# Side-chain changes in a minibinder against the RutC family protein BU371

The chosen site on BU371, a RutC family protein from Gammaproteobacteria, asks a binder to cover nonpolar surface while accommodating charges of both signs. The target's I46, A47, Y51, I86 and I90 lie among acidic E48 and E89, basic K82, K83 and K93, and polar N45 and N85. All structures and changes in binding described here come from computation, not measurement.

Target sequence: MNHIIETKDAPKPIGPYSQALKIDNFIILSGQIPIDVISNQIPENIAEQTYLVLKNIKLILVHAKFQVHNIIKTTVFTTDLKKINIINEIYKKFFIDNKSNFPARSCVEVQKLPKNVKIEIEAMAFKK

Starting binder sequence: GGMSPAEAKAYAEMLKLIAQMIDVTTQMTDPKISDKKFAKLEKEFEALAAEYMRKFGDDEDARDDLADLEAYYNRLRRLHAAR

In silico complex, binder last:
């Protein structure tokens, strides 16, 4: 039986999907976009967007009783892969600051993302 | 393979400056930060940005990366001024 995970501390779904689904020791998060839930704003620059996406992922994980170090896979979608150095340095700092090894990762450039954001990240986590 | 030792060293220096600017802006997000500490961080960011521009400013992609970091930095300054 799948458990739907939803917290008000992260952006509400804007379509027919759940924030996350928990199945036994796994949780699978929908791709997160950089909406600030307090202001309901999307920052314009890709550095702030990357920080905020990762913050939203952490908020969902913590609500579901997971930690960042439980993340085993991410997929990074960006509309501008030329910005990979900025994305990578923020991403690296996020995992290091949370005492985590780096998960397996795919990173791809796409034509468009929802709400015209520049970055979206989905994550999968596992704990024993 | 494809990168000389001098190019690899320059790339590592570029990434180090980017990481330092990100670390400074992260500290600037502290909701309890004093005006004095915030001003010190502003000076640190601007010094890092100047060094980055001096070393890498002839590279268009490097300039574009700095522009994104500066946009975030300037947003943090506006938010602090509004407190």
């Amino acid at each position: 039986m799948n458990h739907i995970i939803e917290t008000k501390d992260a952006p509400k779904p804007i379509g027919p999907y759940s924030q996350a689904l928990k199945i036994d020791n796994f949780i699978i998060l929908s791709g997160q976009i950089p909406i600030d839930v307090i202001s309901n704003q999307i920052p314009e620059n890709i550095a702030e967007q990357t920080y905020l996406v990762l913050k939203n992922i952490k908020l969902i994980l913590v609500h579901a009783k997971f930690q960042v170090h439980n993340i085993i896979k991410t997929t990074v979608f960006t509309t501008d892969l030329k910005k990979i150095n900025i994305i990578n340095e923020i991403y690296k700092k996020f995992f290091i600051d949370n005492k985590s090894n780096f998960p397996a990762r795919s990173c791809v450039e796409v034509q468009k993302l929802p709400k015209n954001v520049k970055i979206e990240i989905e994550a999968m986590a596992f704990k024993k | 393979g494809g990168m000389s030792p001098a190019e690899a060293k320059a790339y590592a220096e570029m990434l180090k400056l980017i990481a330092q600017m990100i670390d400074v802006t992260t500290q600037m997000t502290d909701p309890k930060i004093s005006d004095k500490k915030f001003a010190k961080l502003e000076k640190e960011f601007e010094a890092l940005a100047a060094e980055y521009m001096r070393k890498f400013g002839d590279d268009e992609d490097a300039r574009d990366d700095l522009a994104d970091l500066e946009a975030y930095y300037n947003r943090l300054r506006r938010l602090h001024a509004a407190r």

The 83-residue binder meets the target's N85, E89, I90 and K93 with helix 1, and its N45, I46, E48, K83 and I86 with helix 3. Every change is made in the binder, and each variant is compared with its parent, the best design up to that point.

## L15→V and D65→A

L15, in helix 1, rests against the target's N85, while D65, in helix 3, forms a salt bridge with K83 and contacts I86. Binding-wise, the variant is predicted to be severely impaired. No reliable bound arrangement emerges. Both side chains shrink and a charge disappears, so either change could be responsible.

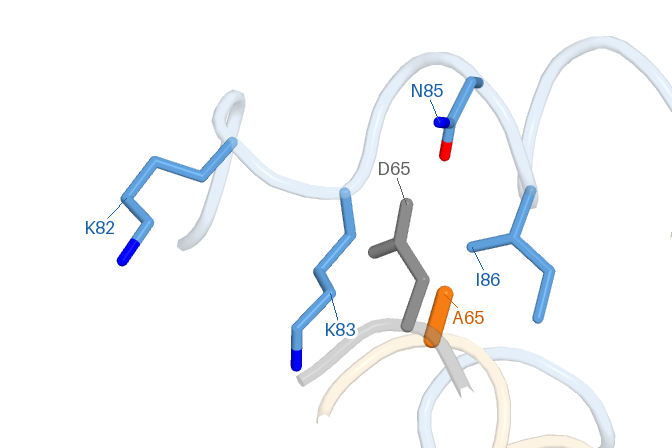
D65→A near the target's K82, K83, N85 and I86, with the old side chain gray, the new one orange and target residues blue. Only one of the repeated predictions is pictured each time, with dashes for its possible hydrogen bonds; the description keeps to bonds found in a majority of the models.

## I18→H and D65→E

I18, in helix 1, lies against the target's E89, and D65 pairs with K83. The prediction is a large regression from the parent. The binder's placement becomes uncertain. Glutamate keeps the charge but may reach too far, and histidine may be too polar for its position.

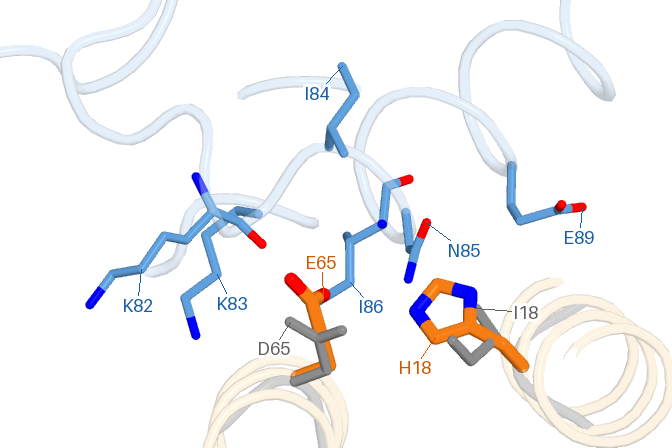
D65→E and I18→H, overlaid on the parent's pose, with the target's K83, I86 and E89.

## R75→Y

R75, in helix 3, makes a salt bridge to the target's E48. Predicted binding is judged worse than the parent's. The model cannot place the variant with confidence. A bulky, neutral ring is plausibly a poorer partner for this carboxylate.

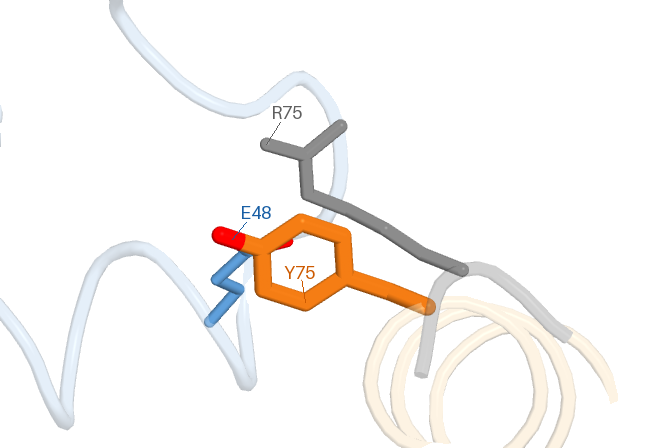
R75→Y beside the target's E48.

## D61→E and D65→F

In helix 3, D61 grazes the target's K82, and D65 engages K83 and I86. The pair is computed to be strongly destabilizing for binding. No dependable complex is obtained. Phenylalanine removes a charge and may crowd the interface, though its effect is not separated from that of D61→E.

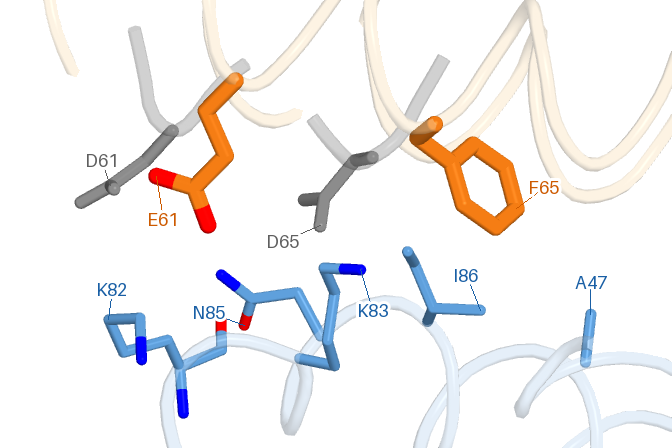
D65→F and D61→E near the target's K82, K83 and I86.

## A19→G and L76→Q

A19, in helix 1, only brushes the target's E89, and L76, in helix 3, has no lasting target contact. Introduced together, the changes produce a predicted gain in binding, and the variant becomes the parent. G19 still brushes E89, while Q76 just reaches E48. An amide may suit that acidic neighbour better than leucine does, but such faint contacts do not explain the gain.

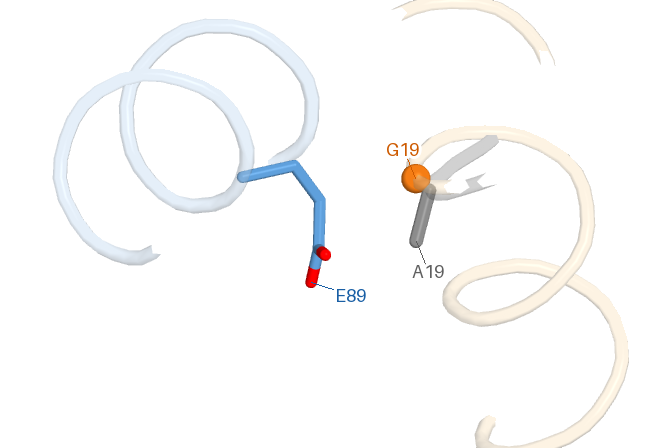
A19→G beside the target's E89.

## T29→V and R75→H

T29, in helix 1, is in marginal contact with the target's Y51, and R75 lies against E48 in a salt bridge. The variant is expected to bind more strongly than the parent, and both changes are carried forward. V29 packs against Y51, probably helped by a methyl replacing the hydroxyl. H75 stays against E48 and hydrogen-bonds to it, suggesting that a salt bridge is dispensable here. Neither change can be credited alone.

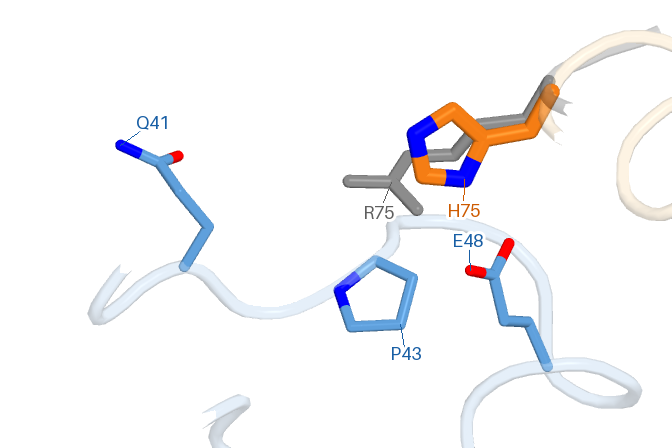
R75→H with the target's Q41, P43 and E48.

## A71→H and Y72→V

In helix 3, A71 touches the target's N45, and Y72 now covers A47, E48 and Y51. In binding terms, the variant is modelled as impaired. H71 keeps N45 and hydrogen-bonds to E48, and the binder's D68 gains a hydrogen bond to N45, but V72 reaches only E48. V29 leaves Y51, H75 no longer packs against E48, and Q76 loses a hydrogen bond it had formed there. The lost coverage seems to outweigh the new polar contacts.

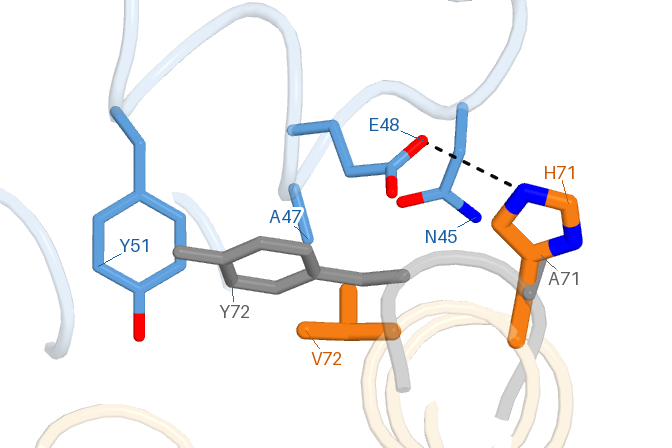
Y72→V and A71→H with the target's N45, A47, E48 and Y51.

## D65→I and A71→S

D65 contacts the target's K83 and I86, and A71 sits against N45. The calculation indicates a steep regression from the parent. It yields no trustworthy binding mode. Replacements of D65 have now fared badly whether small, acidic, aromatic or branched, which implicates the aspartate, although each came with a second change.

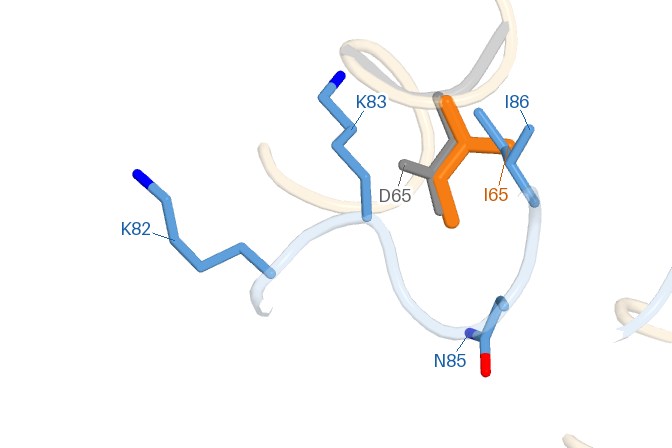
D65→I, superposed on the parent's pose, with the target's K82, K83, N85 and I86.

## L15→M and Y72→Q

L15 contacts the target's N85, and Y72 spans A47, E48 and Y51. Against the parent, computed binding is rated far worse. The binder finds no well-defined position. Glutamine lacks the ring's broad face, a likely cost, though methionine may also contribute.

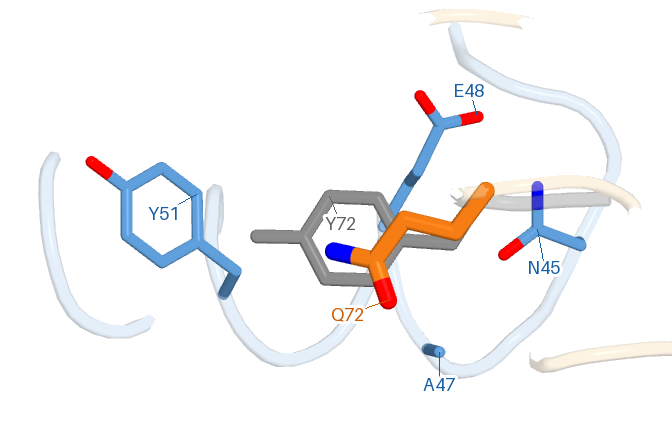
Y72→Q near the target's N45, A47, E48 and Y51.

## I18→P

I18 packs against the target's E89 from within helix 1. The predicted effect on binding is destabilizing. P18 keeps no persistent target contact. Proline is shorter and lacks the backbone NH that a helix uses, so it probably costs both packing and helical regularity.

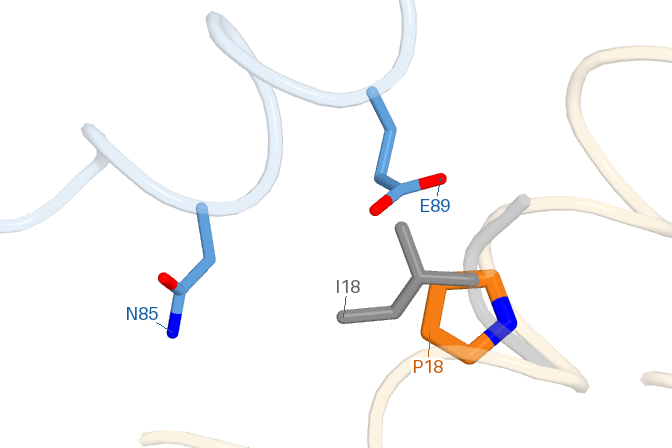
I18→P with the target's N85 and E89.

## Y72→W

Y72 lies across the target's A47, E48 and Y51. In the parent background, this change produces a large predicted gain in binding, and it is retained. W72 keeps those contacts and extends to I90. Elsewhere in the binder, L15 gains contact with E89, and D68 hydrogen-bonds to the backbone of I46. The larger indole appears to fill the space between the two target helices more completely.

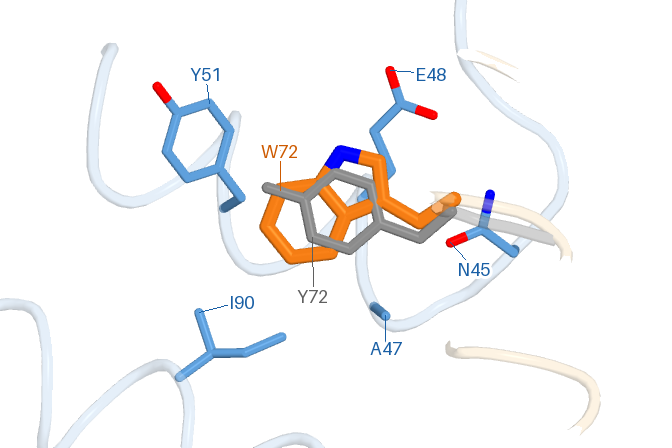
Y72→W with the target's A47, E48, Y51 and I90.

## A71→H and W72→Y

A71 abuts the target's N45, and W72 reaches A47, E48, Y51 and I90. The variant is expected to show much weaker binding than the parent. Y72 holds only E48, and H71 merely skims E44 and N45. V29 leaves Y51, and the hydrogen bonds from D68 to I46 and from H75 to E48 disappear. Giving up the indole probably explains much of this, though tyrosine covers less than it did beside A71, hinting that H71 also interferes.

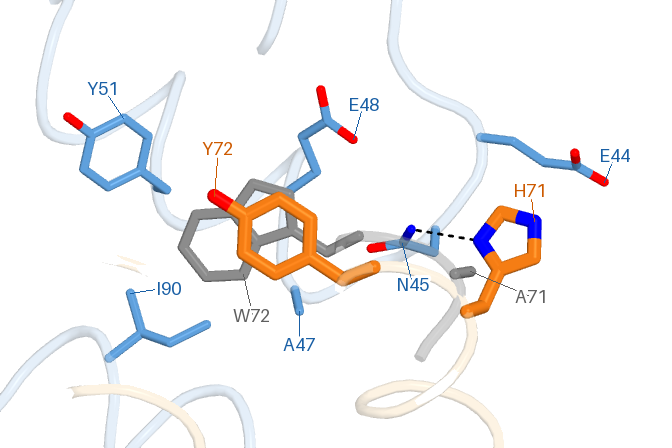
W72→Y and A71→H with the target's N45, A47, E48, Y51 and I90.

## V29→A and D64→V

V29 rests on the target's Y51, and D64, in helix 3, makes a backbone hydrogen bond with K83. Binding is predicted to be impaired. A29 hardly reaches Y51, V64 touches K83 without the hydrogen bond, and D68 loses its bond to the I46 backbone. Reduced nonpolar contact and the removal of an acid near lysine are both plausible causes.

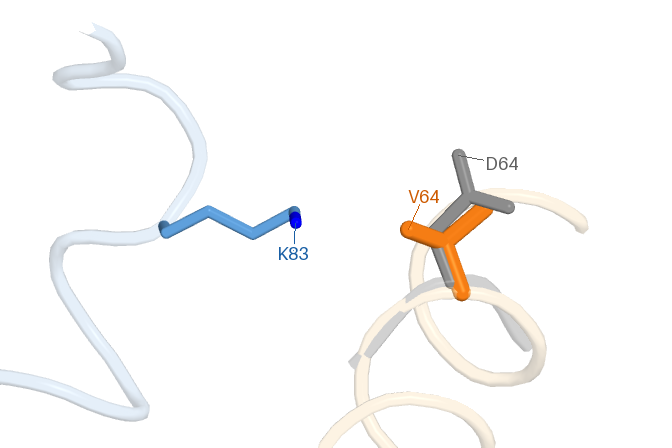
D64→V beside the target's K83.

## L15→F

L15 now contacts both N85 and E89 of the target. The modelled result is a step down from the parent. F15 keeps both partners, but the binder's Y11 loses its packing and hydrogen bond with N85, and D68 its bond to I46. The ring may displace neighbouring contacts without adding useful ones.

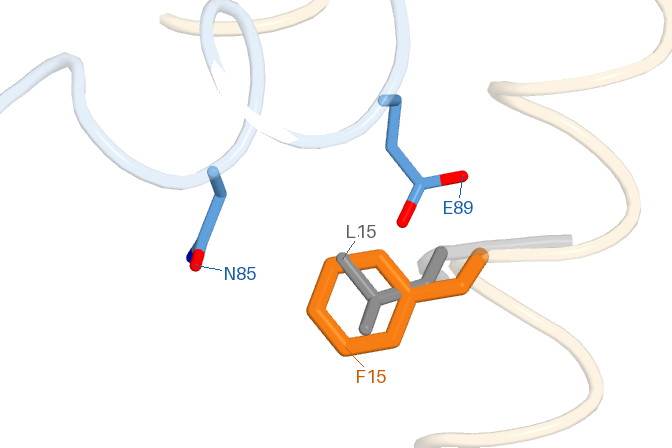
L15→F with the target's N85 and E89.

## W72→K

W72 covers the target's A47, E48, Y51 and I90. The variant's predicted binding is judged far worse than the parent's. No convincing complex is found. Lysine could in principle pair with E48, but a thin, charged chain presumably cannot replace the indole on this largely nonpolar patch.

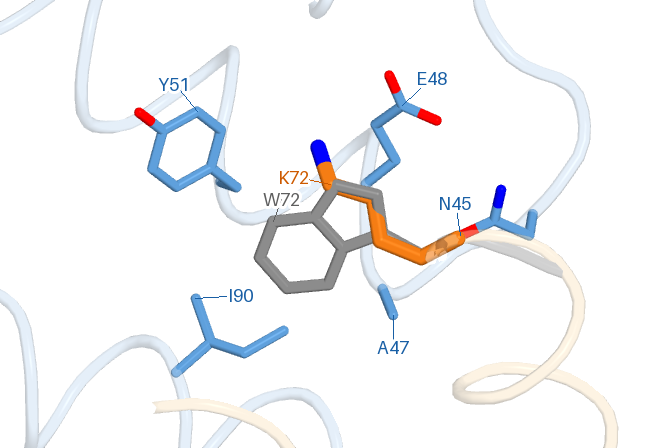
W72→K, laid over the parent's pose, with the target's A47, E48, Y51 and I90.

## L15→Y

L15 sits against the target's N85 and E89. The change is computed to destabilize binding. Y15 keeps both contacts and hydrogen-bonds to N85, yet Y11 again loses N85 and D68 its bond to I46. The same losses with phenylalanine point to ring bulk as the problem.

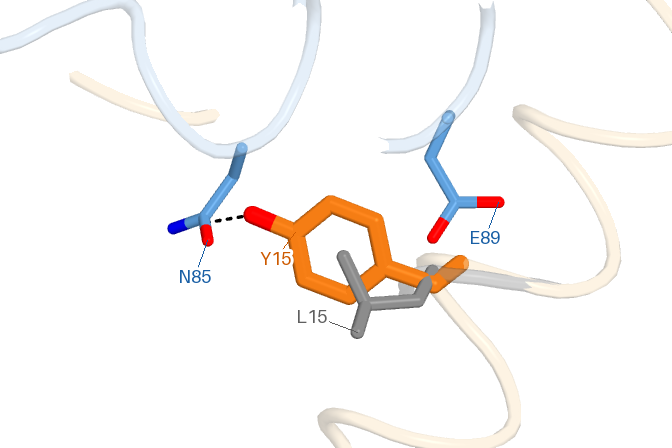
L15→Y with the target's N85 and E89.

## The final design and the target's preferences

The best design carries A19→G, T29→V, Y72→W, R75→H and L76→Q. Its interface is modelled with confidence, and its predicted binding is far better than that of the starting design.

Final binder sequence: GGMSPAEAKAYAEMLKLIGQMIDVTTQMVDPKISDKKFAKLEKEFEALAAEYMRKFGDDEDARDDLADLEAWYNHQRRLHAAR

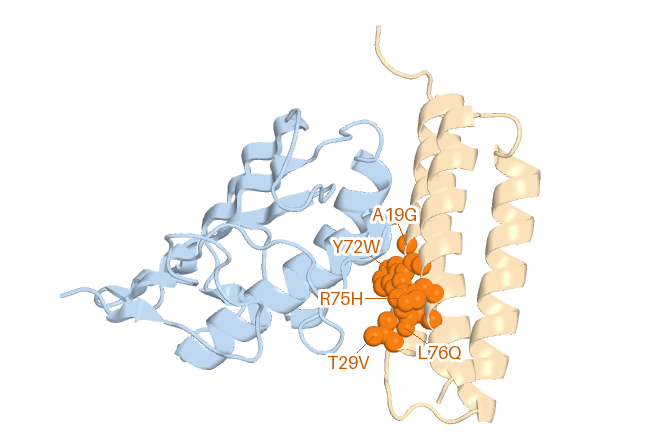
The final complex, with the target pale blue, the binder pale orange and side chains that differ from the start as orange spheres.

The predictions most clearly favor a large aromatic at binder position 72, with tryptophan spanning the target's A47, E48, Y51 and I90. They also favor valine at 29 against Y51 and histidine at 75 as a hydrogen-bond partner for E48, though these were gained together. Along helix 1, leucine at 15 leaves room for Y11 to bond with N85, and I18 and I22 pack around I86, E89 and I90.

The preferred design keeps acids near the target's lysines. D23 pairs with K93 and D68 with K83, with D68 also bonding to the I46 backbone. D64 and D65 appear worth keeping, although neither was changed alone and D65 ends up against I86 without its original salt bridge.

The predictions disfavor aromatic rings at 15, proline at 18, tyrosine at 75 and lysine at 72. On the weaker evidence of paired changes, they also disfavor valine or glutamine at 72 and any replacement tried for A71. A new hydrogen bond does not appear to pay when it comes at the expense of existing packing.